User: The target is the bacterial PTS system lactose-specific transporter subunit IIA: MEKYEQIAFQIISNVGMAKSTFMEAISKSKEGNYTDADNLLKEGNQYLIDGHKVHKDLIQEEAKGESIPMNLLLVHAEDQLMSSEIIKEMAKELIYIHKHYKNN

The starting binder is a nanobody: QVQLVESGGGLVQAGGSLRLSCAASGFTYKIPQTWWYRQAPGKEREWVAAIDNLEGITWYADSVKGRFTISRDNAKNTVYLQMNSLKPEDTAVYYCNVQAGSSSGKLKEYWGQGTQVTVSA

Here is the predicted structure of the unmutated complex.
């Protein structure tokens, strides 16, 4: 019980950092700081990779026959992993737009 | 660099209230997920409360549910722990803890120096 709350907290911590980092990358591209924007995209993607890694460990535990309790906190963490992948792709597109249309 | 400073501790009678603050500096663009821990003399440090870095969802240890409330003021980069109906068993050094990001994309754990809470019978 407490173990799976801690796992969910770890996923959420990474997801929250990833989302904010992608939003900051967009902000930097609005300012014309494309080097910073690209670095923030890389940073954000690493948080997302780490969030998925924690989730994969949980799936592997279930595959070994461990009964994993499904609670709303874990479901929320999983939903946020998926939404963060979408935010990453949108950040890439928005940075591209600002980089190529900054004077328009 | 990230720094955490706890404040608001002190001596209070049982049944009283205190509000702890965890002021954070060195963050570039958001307040990270924050935990409160406490450590009584001769005991292991134990988790007390948490607030996430997404919607601000809060969690509490069973021993403090209904008495303690964690909250966050993003404008001040400060997390609070409101402690009501205090008991002598709540006597401890209270620490805030965050997981803050770095350019490598790895979360790093940071601790404050702690603030003493003493609840007299």
């Amino acid at each position: 019980m407490e173990k799976y709350e801690q796992i969910a907290f770890q996923i959420i911590s990474n997801v929250g950092m990833a989302k904010s980092t992608f939003m900051e990358a967009i902000s930097k591209s609005k300012e014309g700081n494309y080097t910073d924007a690209d670095n923030l995209l890389k940073e954000g993607n690493q948080y997302l990779i780490d969030g998925h890694k924690v989730h994969k460990d949980l799936i592997q535990e279930e595959a070994k026959g461990e009964s994993i309790p499904m609670n709303l906190l874990l479901v929320h963490a999983e939903d946020q992993l998926m939404s963060s992948e979408i935010i990453k792709e949108m950040a890439k597109e928005l940075i591209y737009i600002h980089k190529h249309y900054k004077n328009n | 660099q990230v720094q955490l400073v706890e404040s608001g501790g002190g001596l209070v009678q049982a049944g009283g209230s205190l509000r702890l603050s965890c002021a954070a500096s060195g963050f570039t663009y958001k307040i990270p997920q924050t935990w409160w821990y406490r450590q009584a003399p001769g005991k292991e440090r134990e988790w007390v409360a948490a607030i996430d870095n997404l919607e601000g969802i809060t969690w509490y240890a069973d021993s403090v549910k209904g008495r303690f409330t964690i909250s966050r003021d993003n404008a001040k980069n400060t997390v609070y722990l409101q402690m009501n109906s205090l008991k002598p068993e709540d006597t401890a050094v209270y620490y805030c803890n965050v997981q803050a990001g770095s350019s490598s994309g790895k979360l790093k754990e940071y601790w404050g120096q702690g603030t003493q809470v003493t609840v007299s019978a």

Where do they meet?

Expert: On a helical face of the target. With each chain numbered sequentially, not by an antibody scheme, the binder's CDR1 lies near target Ser13 and Ser20, CDR2 near Phe9 and His76, and CDR3 near Tyr47 and Asp50. All complexes here are models, and the binding outcomes are predicted from them rather than measured. Each mutant is compared with the reference, the best design so far.

User: What does Y29W do in CDR1?

Expert: It gives a predicted gain and becomes the reference. Tyr29 hydrogen-bonds to target Thr21 and Glu43 and lies against Glu24. Trp29 keeps only Glu43 of these, both bonding to it and resting against it. Nearby, binder Lys30 gains a hydrogen bond to target Ser20, and Pro32 settles against Ser13 and Met17. Better seating of CDR1 may outweigh the few contacts CDR2 loses.

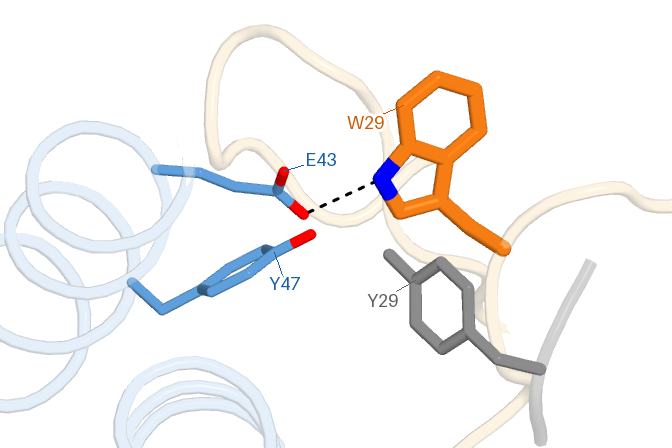
Y29W near target Glu43 and Tyr47, with the old side chain gray, the new one orange and target residues blue. Each close-up shows one of several predicted models, with close polar atoms joined by dashes; the description keeps to bonds found in a majority of the models.

User: What about A50V, E55D, T58N and L107V together?

Expert: This mutant ranks far worse, with no reliable placement on the target. In the reference, binder Glu55 hydrogen-bonds to target His76, and Leu107 lies against Ser13, Asn14, Met17 and Tyr47. Shortening either could break those contacts, but the four substitutions cannot be separated.

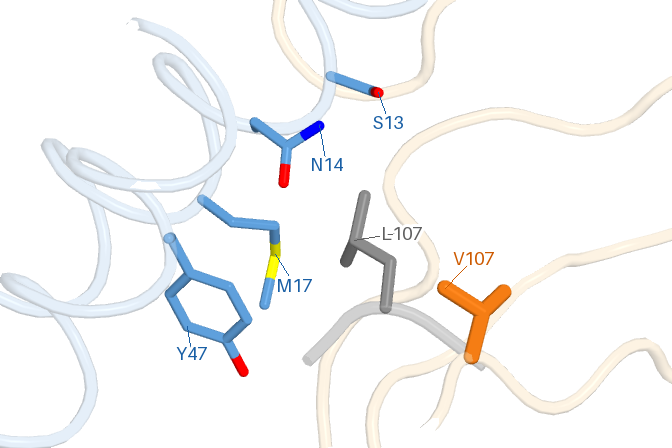
L107V laid onto the earlier pose, with target Ser13, Asn14, Met17 and Tyr47.

User: And I57L alone?

Expert: Computed binding goes down sharply, and the model finds no dependable pose. Ile57 in CDR2 touches target Phe9 and His76. Leucine is equally hydrophobic but branches differently, which may fit poorly with its present neighbors.

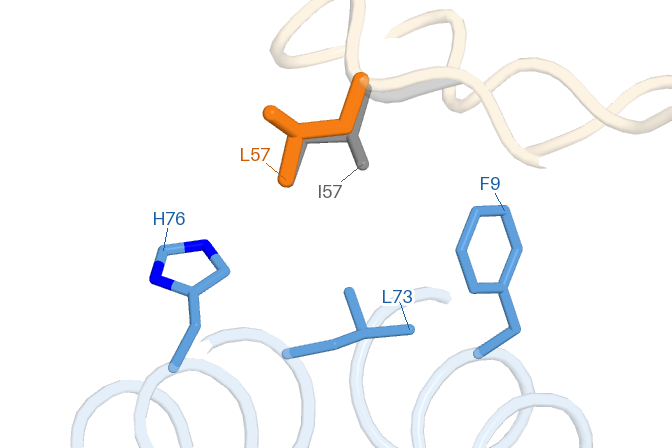
I57L laid onto the earlier pose, with target Phe9, Leu73 and His76.

User: How does A50I with L107W fare?

Expert: It is inferior by the score. Ile50 touches target Phe9 as alanine does, but Trp107 trades leucine's four partners for Gln10. The binder shifts, and its Trp29 loses target Glu43. The indole may be too bulky for leucine's spot, though A50I could contribute.

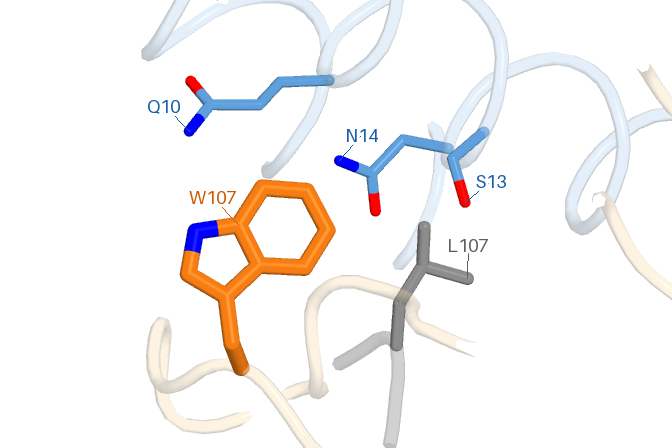
L107W in the new pose, with target Gln10, Ser13 and Asn14.

User: What happens with S102E in CDR3?

Expert: The result is a large predicted loss, with no trustworthy pose. Ser102 hydrogen-bonds through its backbone to target Tyr47. Glutamate has the same backbone, so the trouble is probably its size, or its charge near target Glu43 and Asp50.

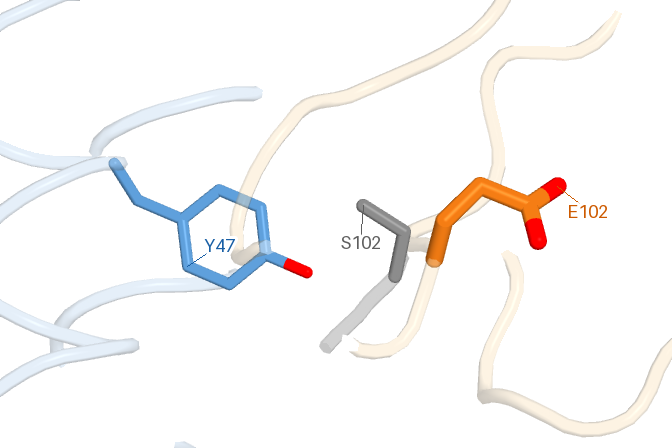
S102E beside target Tyr47.

User: And D52G with S103A?

Expert: The pair ranks far worse and leaves the binder's position uncertain. Asp52 only grazes target Phe9, Ile12 and Ser13, and Ser103 grazes Glu43, so contacts explain little. Glycine might make CDR2 too flexible.

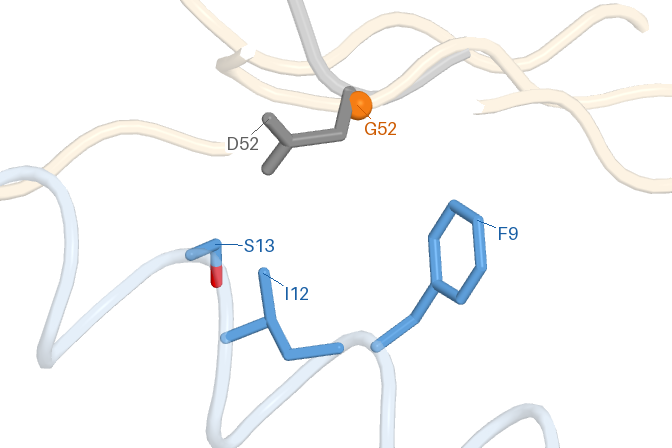
D52G laid onto the earlier pose, with target Phe9, Ile12 and Ser13.

User: What comes of W29Y, D52N, I57L and A100S?

Expert: Computed binding goes down. The binder shifts, and Tyr29 sits by target Gln46, Tyr47 and Asp50 instead of Glu43. Asn52 meets target Phe9, while Leu57 and Ser100 make only faint contact. Hydrogen bonds to target Ser13, Ser20 and His76 disappear, a plausible cost that no single substitution can be blamed for.

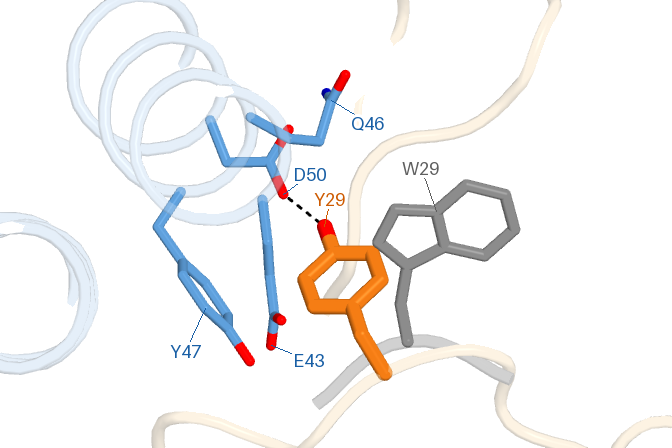
W29Y in the new pose, with target Glu43, Gln46, Tyr47 and Asp50.

User: How about I51H, L54I, I57L and G105L?

Expert: That mutant is far inferior by the score, and no convincing complex emerges. In the reference, binder Leu54 covers target Gly16, and Gly105 makes a backbone-to-backbone hydrogen bond with Tyr47. A side chain at 105 could obstruct that approach, but I57L, already costly on this reference, is present too.

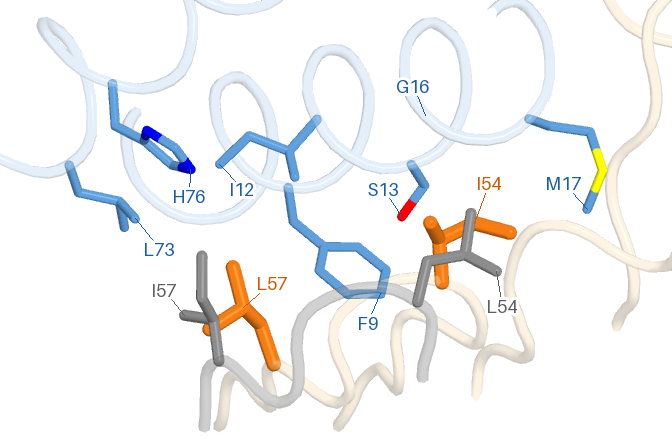
L54I and I57L, with target Phe9, Ile12, Ser13, Gly16, Met17, Leu73 and His76.

User: What do K30R and P32S do in CDR1?

Expert: They rank better and are carried into the reference. Arg30 keeps lysine's contacts with target Met17 and Ser20, and its guanidinium adds a hydrogen bond to Thr21 and a salt bridge to Glu24. Ser32 stays against Met17 and hydrogen-bonds to target Ser13, which proline cannot do. Either or both may account for the gain.

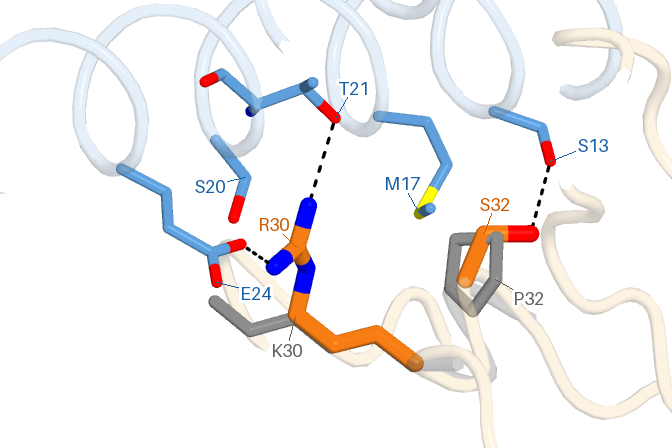
K30R and P32S, with target Ser13, Met17, Ser20, Thr21 and Glu24.

User: And G105D?

Expert: It brings a large predicted loss. Gly105's backbone bond to target Tyr47 goes, and Asp105 presses against Gln46 and Glu43. The missing bond and repulsion from Glu43 are the likely causes.

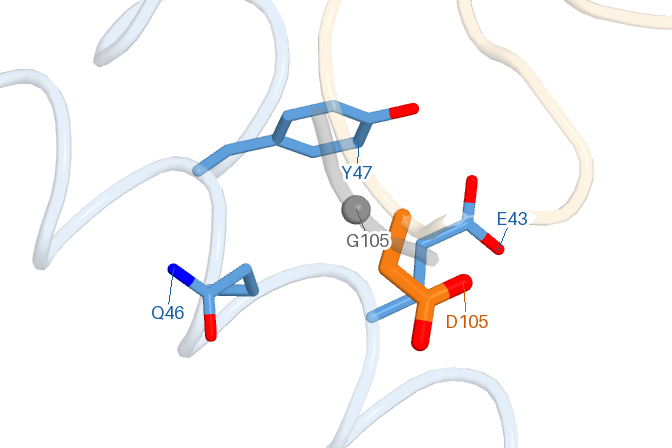
G105D, with target Glu43, Gln46 and Tyr47.

User: What about its neighbor, with S104I?

Expert: The ranking is about the same, so the reference stays. Both side chains merely brush target Gln46. Binder Arg30 loses its salt bridge to target Glu24, which hints that this bridge is dispensable.

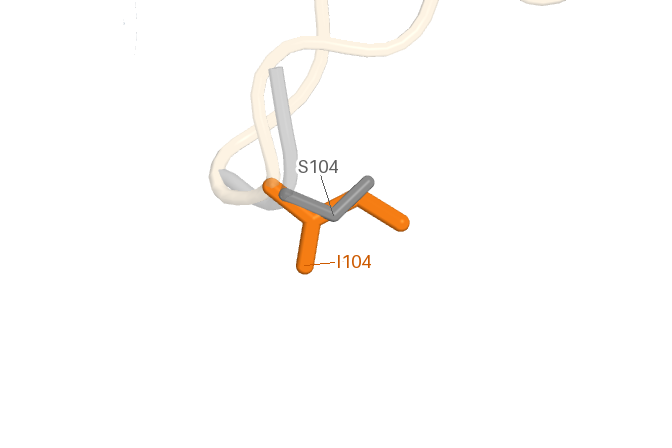
S104I, with no target residue close enough to draw.

User: How does G101I fare?

Expert: Computed binding falls steeply, without a credible pose. Gly101 has only slight contact with target Met17 and Tyr47. Isoleucine may lack room there, or prevent a CDR3 turn that glycine allows.

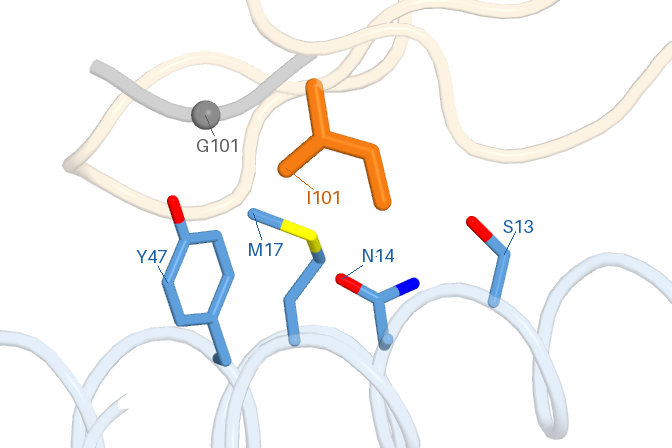
G101I, with target Ser13, Asn14, Met17 and Tyr47.

User: What about A50V, I57L, T58W and S103K?

Expert: This mutant is superior by the score, and all four join the reference. Val50 and Leu57 both lie against target Phe9, though Leu57 gives up His76. Trp58 only skims Phe9, and Lys103 comes marginally near target Glu43, where a positive charge should suit. Binder Trp59 gains target Leu73. These contacts do not clearly explain the gain, but I57L, harmful alone earlier, evidently depends on its context.

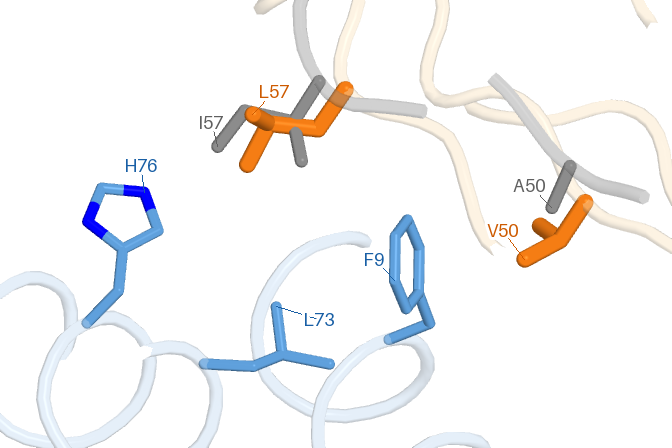
I57L and A50V, with target Phe9, Leu73 and His76.

User: And L107Q?

Expert: Computed binding is essentially level, and Leu107 stays. Gln107 keeps target Tyr47, loses Met17, and hydrogen-bonds to Ser13 and Asn14. Those bonds appear to make up for leucine's packing at this partly polar spot.

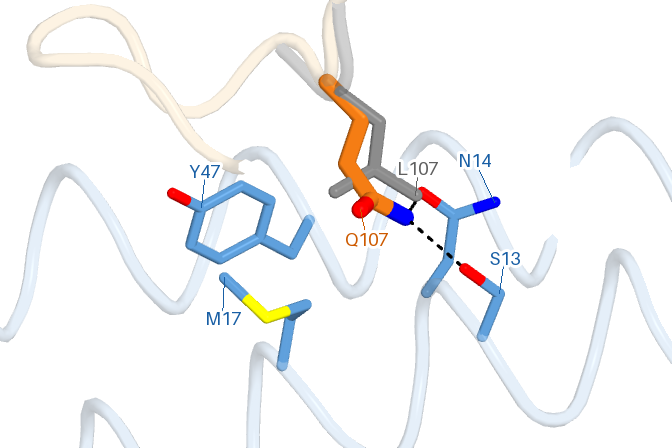
L107Q, with target Ser13, Asn14, Met17 and Tyr47.

User: What do Q33Y and K106E do?

Expert: They rank far worse. Tyr33 adds contact with target Ile12 but loses Gln33's hydrogen bond to the Phe9 backbone. Glu106 loses Lys106's salt bridge to target Asp50 and hardly reaches the surface. Either loss could be responsible.

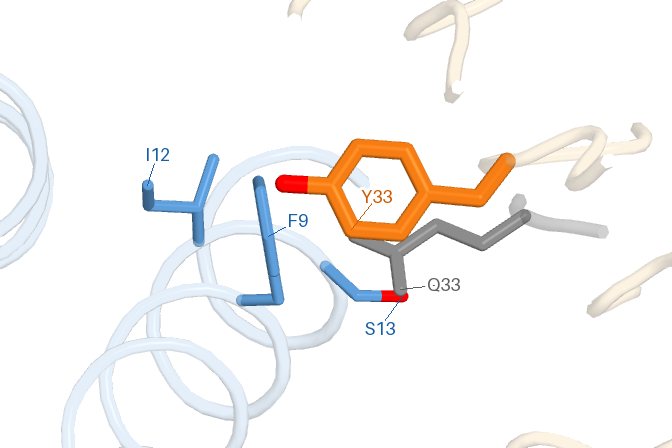
Q33Y, with target Phe9, Ile12 and Ser13.

User: And D52L?

Expert: The predicted loss is large. Asp52 now rests on target Phe9, whereas Leu52 lies against Ile12. Binder Gln33 also loses its packing and backbone bond with Phe9. Aspartate may help hold that arrangement, consistent with the poorer mutants containing glycine or asparagine here.

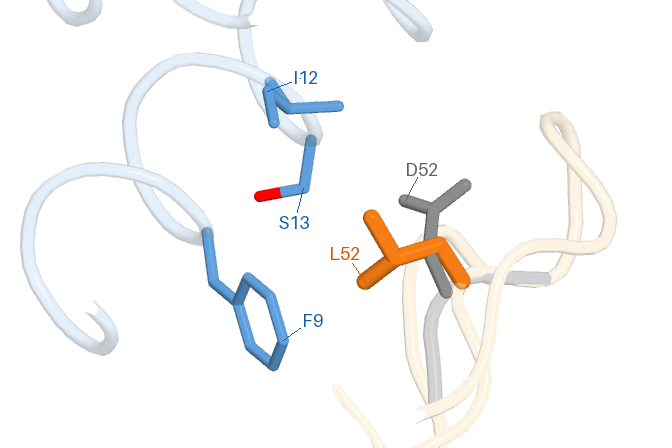
D52L, with target Phe9, Ile12 and Ser13.

User: Which design ranks best overall?

Expert: The one carrying Y29W, K30R, P32S, A50V, I57L, T58W and S103K. It ranks far better than the start, with a confidently modeled interface.

Its sequence is: QVQLVESGGGLVQAGGSLRLSCAASGFTWRISQTWWYRQAPGKEREWVAVIDNLEGLWWYADSVKGRFTISRDNAKNTVYLQMNSLKPEDTAVYYCNVQAGSKSGKLKEYWGQGTQVTVSA

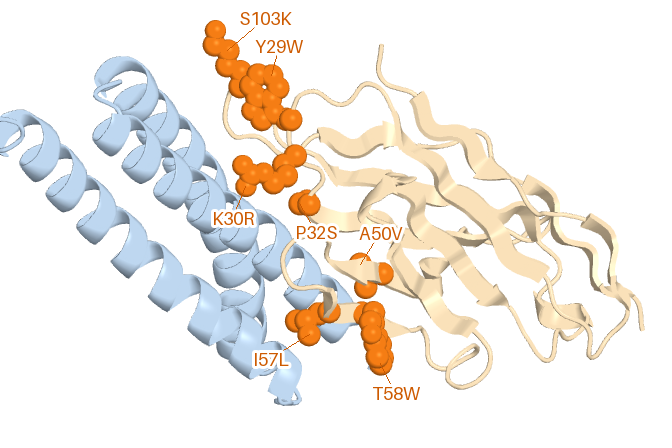
The final complex, with the target pale blue, the binder pale orange and changed side chains as orange spheres.

User: What does this target want from a binder?

Expert: The predictions favor surrounding target Phe9 with binder Trp35, Val50, Leu57 and Trp59, while Gln33 bonds to its backbone and Asp52 sits alongside. They favor hydrogen-bonding partners elsewhere: Trp29 for target Glu43, Arg30 for Ser20, Ser32 and Gln99 for Ser13, and Glu55 for His76.

In CDR3, they favor small residues at 101, 102 and 105 near target Tyr47, a positive Lys106 facing Asp50, and a medium-sized leucine or glutamine at 107. Position 104 appears tolerant. They disfavor acidic side chains at 102 and 105, isoleucine at 101 and leucine at 52. Less certainly, because these come only in combinations, they disfavor large aromatics at 33 and 107 and a charge reversal at 106.